Biochemist: The target is a competence protein from Legionellales: MTTRVFTYILFLMSATTSLFAADVPPKINMQPAPPLINLNSASGSSLLHAVKGIGLKRAQAIIHYREHNRAFTSVGDLALVPGIGKKFVQSHWQELQKTFTAEPIKKIT

The starting binder is a nanobody: QVQLQESGGGLVEAGGSLRLSCLGSGLVSRLHEMGWFRQAPGKEREFVASILLRFGITNYADSVKGRFTISRDNAKNTVYLQMSSLKPEDTAVYYCAGRAGNYFSVWGQGTQVTVSS

Folding the sequences together gives this model.
């Protein structure tokens, strides 16, 4: 009991106190910090094969959607793209959320 | 801005069931996803389940598939985790978490779940 309790405390002290803070990510296998592919600005070549199952048709559908509709507000909004849909997003969610972001493009309005 | 409050933890026998609730308050409309993580003594916090609030799309860790069900009630700003066929290995502090960007950045205080053998 005592030895393992102290081990837990030592483990927690290595963080910037973020392990107890409600607004920081948990200390789990955080994705290495490569830049995520922004759905709102990425080229077709960047989208192509970025995630298994995003071939040419789906990459083109993403670009068509953002050009003819509103910008993506979340990666989950891929479920609205014709040719992608809810089933694809559900089955690929872990990879999609690790690969993409939906940051607004700076607009002057 | 957004606060999350878990409830429903407790002691349960192996094979039993328990339902956790997570109530969101404040600017909850900024969250796109809510989920559950857990941390057992001596282990790192691990993902359990999540739900995309707009679409109802769910995701589960392999260790809980078929036993746990996440659901939401957007009108009540509440997410549930129905846990069934509980095992001693499920003993942990369970945290509700919310995602507005690319990281789960809003966290509850945690609720203890203890599964006795």

Where do they meet?

Structural biologist: At a largely helical site. The nanobody's CDR2 lies against target residues from G76 to W93, CDR1 touches target T73, S74 and W93, and CDR3 reaches target L36, Q97, F100 and T101. Numbering is sequential along each chain, not by an antibody scheme. All structures and binding effects here are computed, not measured.

Biochemist: The first round pairs S50N with F55L in CDR2. Binder S50 has no steady contact, while F55 rests against target G76, D77, A79, L80 and K86. Is binding better afterward?

Structural biologist: No, it's predicted to be far worse, with no reliable pose. Leucine may fill the ring's space poorly, but either edit could be responsible.

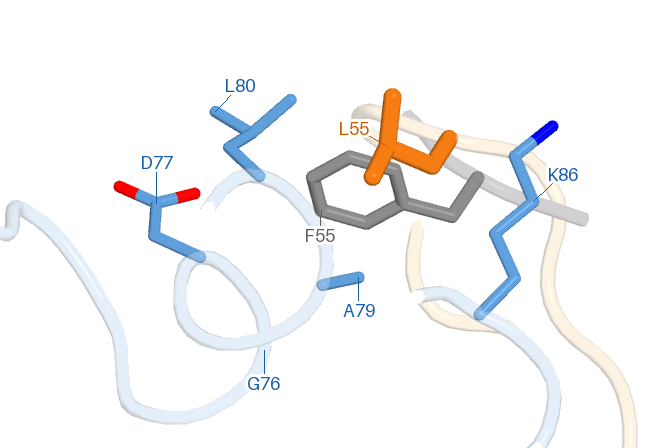
F55L beside target G76, D77, A79, L80 and K86, with the old side chain gray, the new one orange and target residues blue. Only one of the repeated predictions is pictured each time, with dashes for its possible hydrogen bonds; the description keeps to bonds found in a majority of the models.

Biochemist: Binder T58 only grazes target Q90. Would T58V make the binder better?

Structural biologist: Probably not; the prediction is worse, and the placement becomes uncertain. Valine replaces a hydroxyl with a methyl, but so faint a contact doesn't explain the loss.

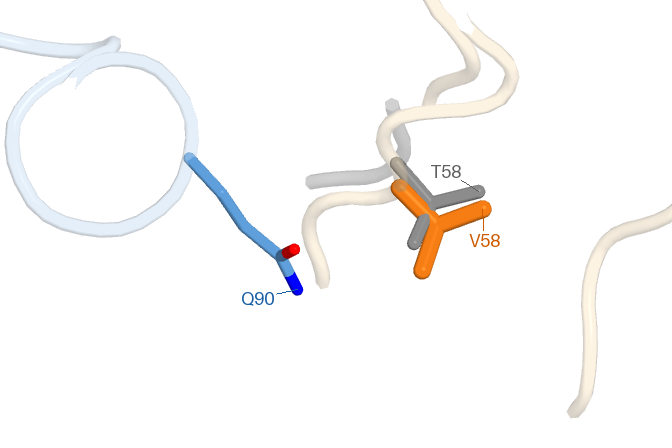
T58V beside target Q90.

Biochemist: In CDR1, E33 lies against target W93 and hydrogen-bonds to it. Does E33V strengthen binding?

Structural biologist: No, predicted binding gets much weaker, and no clear pose emerges. Valine's side chain cannot accept a hydrogen bond from the indole NH, which probably matters.

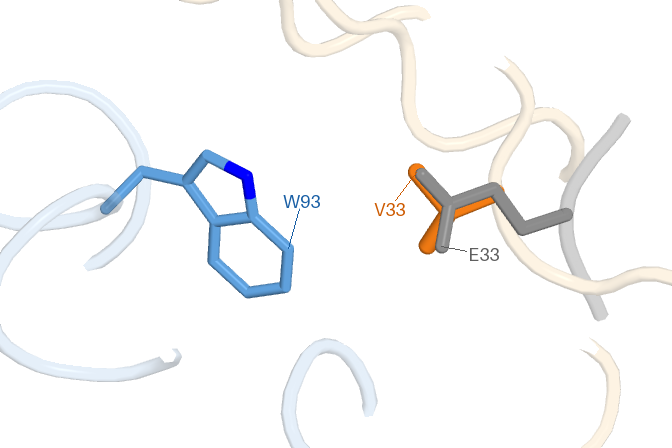
E33V beside target W93.

Biochemist: Binder H32 touches target T73 and S74. Binder N102 touches target L36 and hydrogen-bonds to T101 and the F100 backbone. Is the H32Y, N102G variant stronger than the baseline, still our starting design?

Structural biologist: No, far weaker in the model, without a settled pose. Glycine gives up the bonding amide and may loosen CDR3, though tyrosine could contribute too.

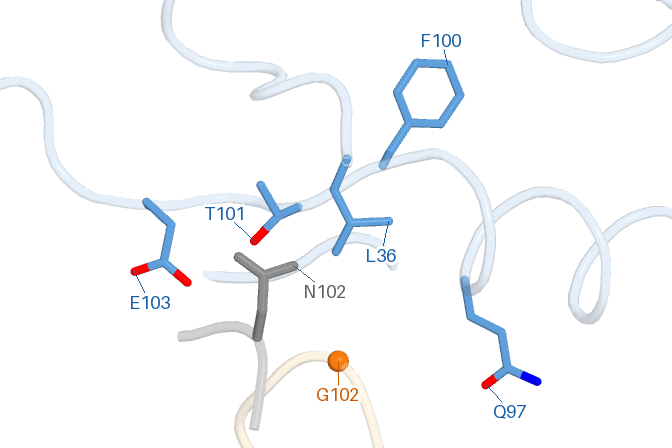
N102G beside target L36, Q97, F100, T101 and E103.

Biochemist: Back to binder F55, whose packing partners include the target's charged D77. Is binding better after F55H?

Structural biologist: Better, yes, by prediction, so F55H enters the baseline. The pose shifts, and histidine hydrogen-bonds to target D77 and the G76 backbone, keeping this position's backbone bond to target K86. Binder N102 stops packing against target T101. A polar ring likely suits this partly polar patch.

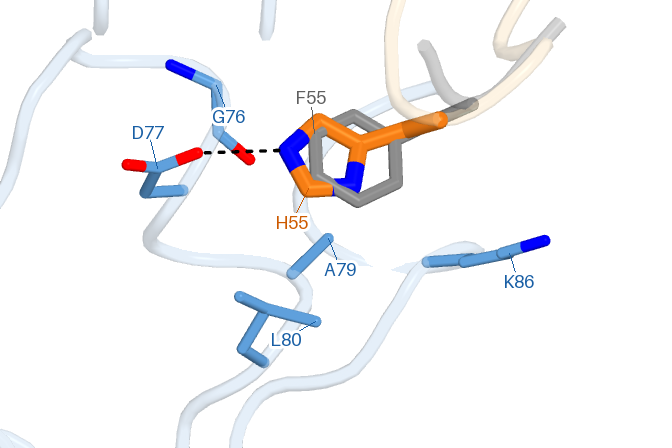
F55H beside target G76, D77, A79, L80 and K86.

Biochemist: Binder L52 leans on target W93, and Y103 in CDR3 brushes target N29, Q31 and P32. Would L52R with Y103K improve the binder?

Structural biologist: Probably not; it models far worse, with no dependable placement. Arginine may disrupt nonpolar packing against the tryptophan, but its effect isn't separated from lysine's.

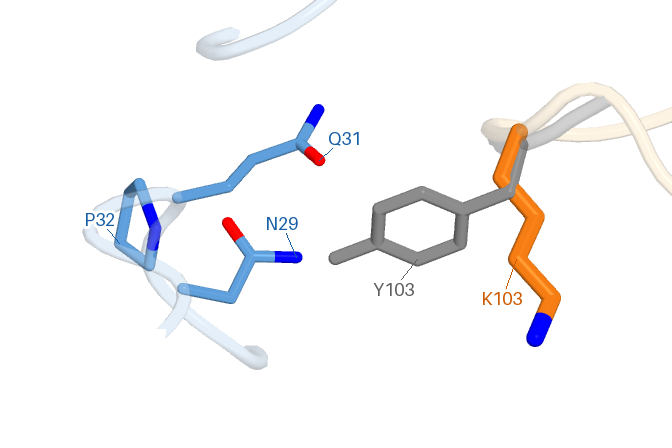
Y103K, laid onto the earlier pose, near target N29, Q31 and P32.

Biochemist: N59 in CDR2 also touches target W93. Does N59I strengthen binding?

Structural biologist: Yes, it strengthens predicted binding and is carried forward. The pose shifts, with isoleucine against the same tryptophan. A hydrocarbon side chain probably complements the indole better than an amide does.

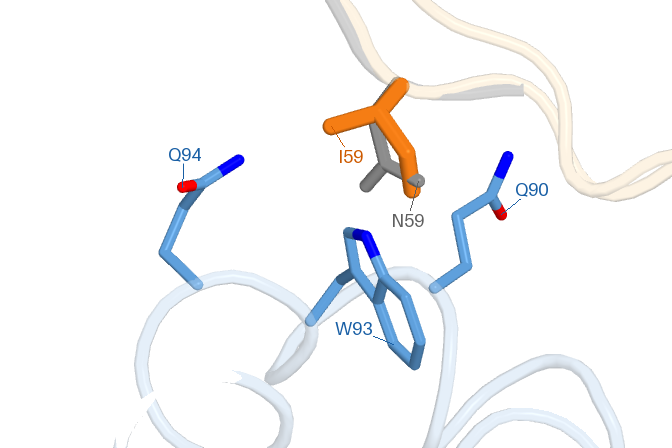
N59I near target Q90, W93 and Q94, with the old binder laid onto the new pose.

Biochemist: Binder I57 nestles against target K86, V89 and Q90. Is the I57V variant stronger than the baseline?

Structural biologist: No, it's expected to be far weaker, and has no convincing pose. Valine is just one carbon smaller, which suggests that a close fit against this helix matters.

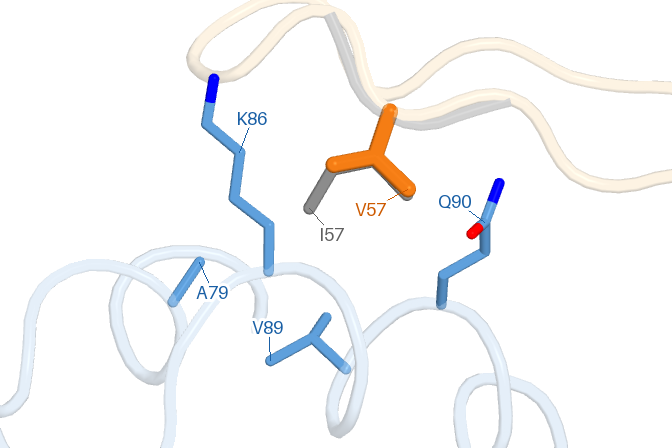
I57V, laid onto the earlier pose, beside target A79, K86, V89 and Q90.

Biochemist: L52M keeps a nonpolar residue where leucine meets target W93. Is binding better?

Structural biologist: No, computed binding is much worse, and the pose is unresolved. Hydrophobicity alone seems insufficient; leucine's branched shape may fit where flexible methionine doesn't.

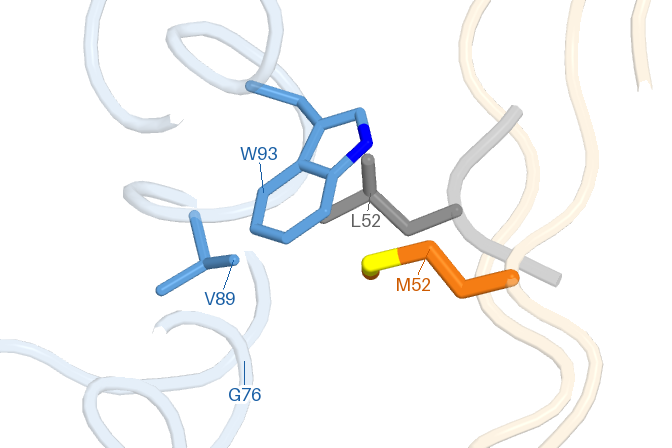
L52M beside target G76, V89 and W93.

Biochemist: Binder T58 now makes a backbone hydrogen bond to target Q90, while binder Y103 has no lasting contact. Would T58V with Y103D make the binder better?

Structural biologist: Probably, yes; the prediction improves, and both join the baseline. V58 keeps the backbone bond, and D103 finds no steady partner. Target Q97 loses its hydrogen bond to binder R99 and gains a backbone bond from binder N102. These contacts don't clearly explain the gain. T58V alone hurt earlier, but on a different baseline, so neither edit can take the credit.

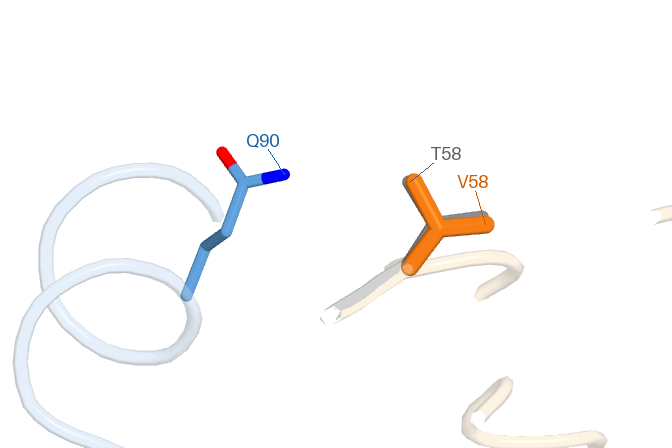
T58V beside target Q90.

Biochemist: Binder H32 now touches just target S74. Does H32Y alone strengthen binding?

Structural biologist: No, modelled binding gets weaker. Tyrosine keeps that contact, reaches target W93 and hydrogen-bonds to target Q97, but the pose shifts. Accommodating the larger ring may cost more than the added contacts return.

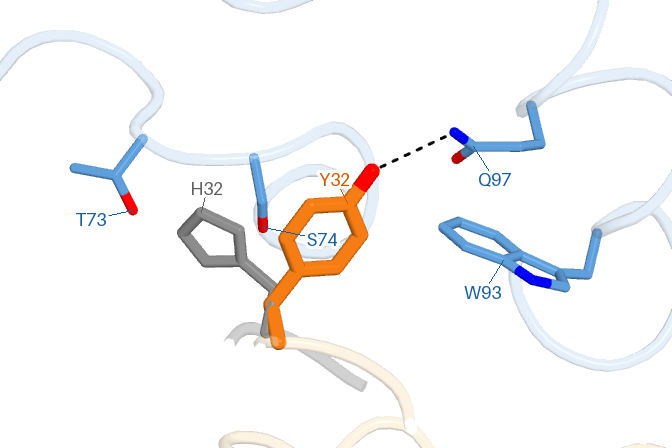
H32Y beside target T73, S74, W93 and Q97.

Biochemist: S105 in CDR3 has no consistent target contact. Is the S105D variant stronger than the baseline?

Structural biologist: No, about equivalent in the prediction, so it isn't kept. The pose shifts and binder R54 gains a hydrogen bond to target T73. The aspartate itself remains unengaged, which may be why binding changes little.

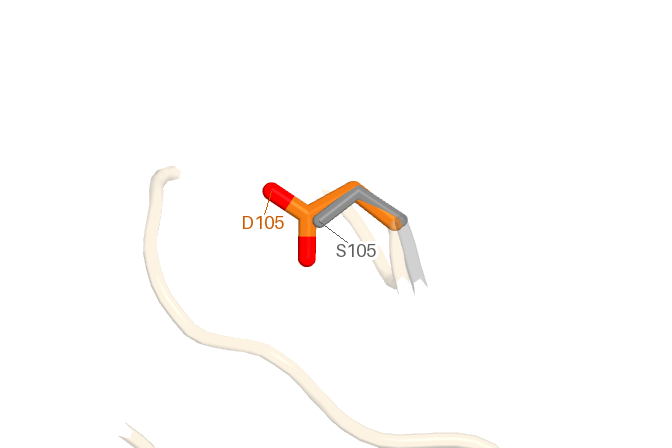
S105D, with the old binder laid onto the new pose and no target residue close enough to draw.

Biochemist: Binder L52 rests on target W93, and binder R99 on target Q97. Is binding better after L52V with R99L?

Structural biologist: No, it's predicted to be far worse, with no trustworthy pose. Both side chains get shorter and may fall short of their partners; either could account for it.

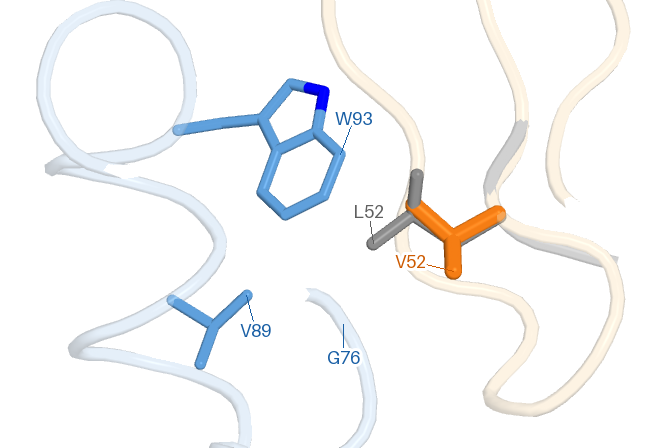
L52V, laid onto the earlier pose, beside target G76, V89 and W93.

Biochemist: Binder E33 bonds to target W93. Binder R54 forms a salt bridge with target D77, though close to the target's positive R70. Would E33K with R54F help?

Structural biologist: Probably not; it looks far worse in the model, with no defined placement. Lysine cannot accept the indole's hydrogen bond, and phenylalanine cannot form the salt bridge. Together these losses likely outweigh any relief of charge repulsion.

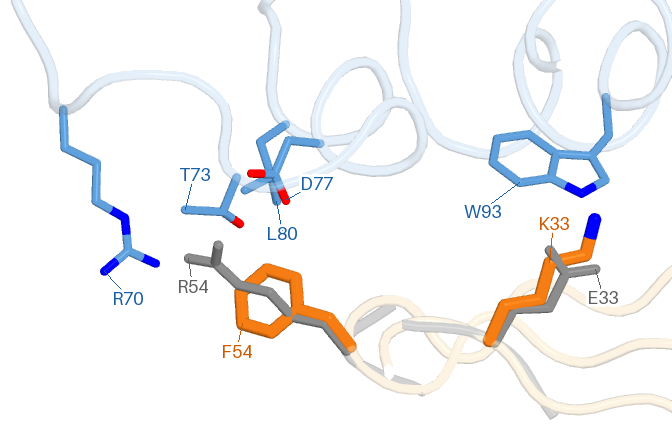
E33K and R54F, laid onto the earlier pose, beside target R70, T73, D77, L80 and W93.

Biochemist: Binder V58 bonds through its backbone to target Q90, and binder I59 touches target W93. Does V58Q with I59N strengthen binding?

Structural biologist: No, predicted binding gets weaker. Both contacts survive in a shifted pose. The loss fits the earlier preference for isoleucine at 59, although glutamine may play a part.

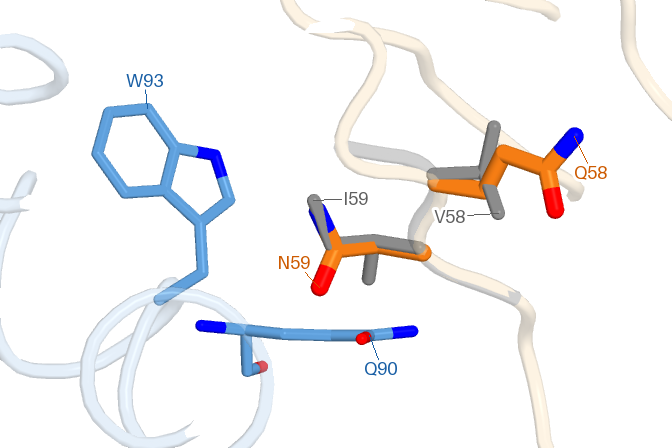
V58Q and I59N near target Q90 and W93, with the old binder laid onto the new pose.

Biochemist: I57D puts a negative charge where isoleucine meets target K86, V89 and Q90. Is that variant stronger than the baseline?

Structural biologist: No, far weaker by computation, with no reliable pose. Despite the nearby lysine, this spot seems to need nonpolar bulk, as I57V also suggests.

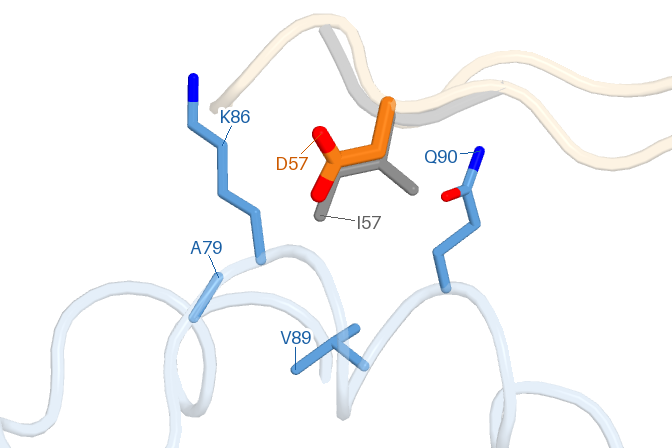
I57D, laid onto the earlier pose, beside target A79, K86, V89 and Q90.

Biochemist: Binder H55 hydrogen-bonds to target G76, D77 and K86 and touches L80, while binder R99 lies against target Q97. Is binding better after H55V with R99Y?

Structural biologist: No, the prediction is much worse, and the placement is unclear. Valine cannot make histidine's side-chain hydrogen bonds, a plausible cause, but tyrosine's share is unknown.

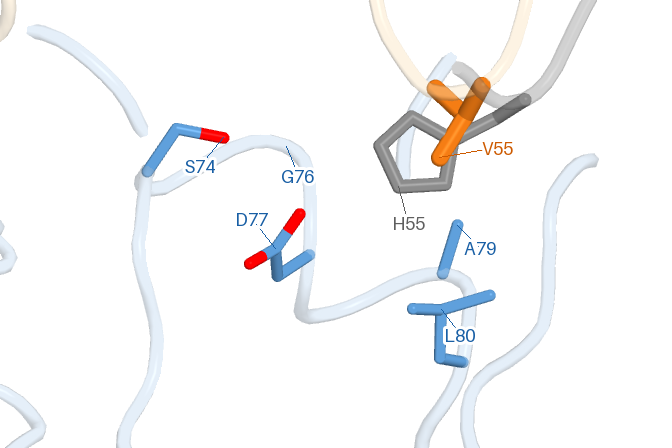
H55V beside target S74, G76, D77, A79 and L80.

Biochemist: Which design is best overall?

Structural biologist: The one carrying F55H, T58V, N59I and Y103D. It is predicted to bind far better than the start, with moderate confidence in its interface.

Its sequence is: QVQLQESGGGLVEAGGSLRLSCLGSGLVSRLHEMGWFRQAPGKEREFVASILLRHGIVIYADSVKGRFTISRDNAKNTVYLQMSSLKPEDTAVYYCAGRAGNDFSVWGQGTQVTVSS

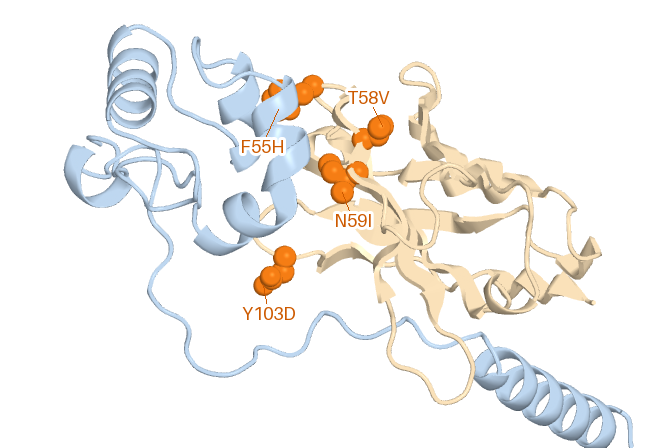
The final complex, with the target pale blue, the binder pale orange and side chains that differ from the start as orange spheres.

Biochemist: So what does this target want from a binder?

Structural biologist: The predictions favor an interface carried mainly by CDR2. Around target W93, they favor branched nonpolar side chains, binder L52 and I59, with E33 as a hydrogen-bond acceptor. Against target K86, V89 and Q90, they favor the full bulk of binder I57. At target G76 and D77, they prefer a hydrogen-bonding ring, binder H55.

Binder R54 adds a salt bridge, and R99 and N102 provide the CDR3 contacts, though none is tested alone. Binder position 58 bonds through its backbone, so its side-chain preference is less clear.

The predictions argue against shrinking or charging binder I57, reshaping L52, removing the E33 carboxylate or enlarging H32 to tyrosine. At this site, even a conservative edit can be costly, and extra contacts need not mean better predicted binding.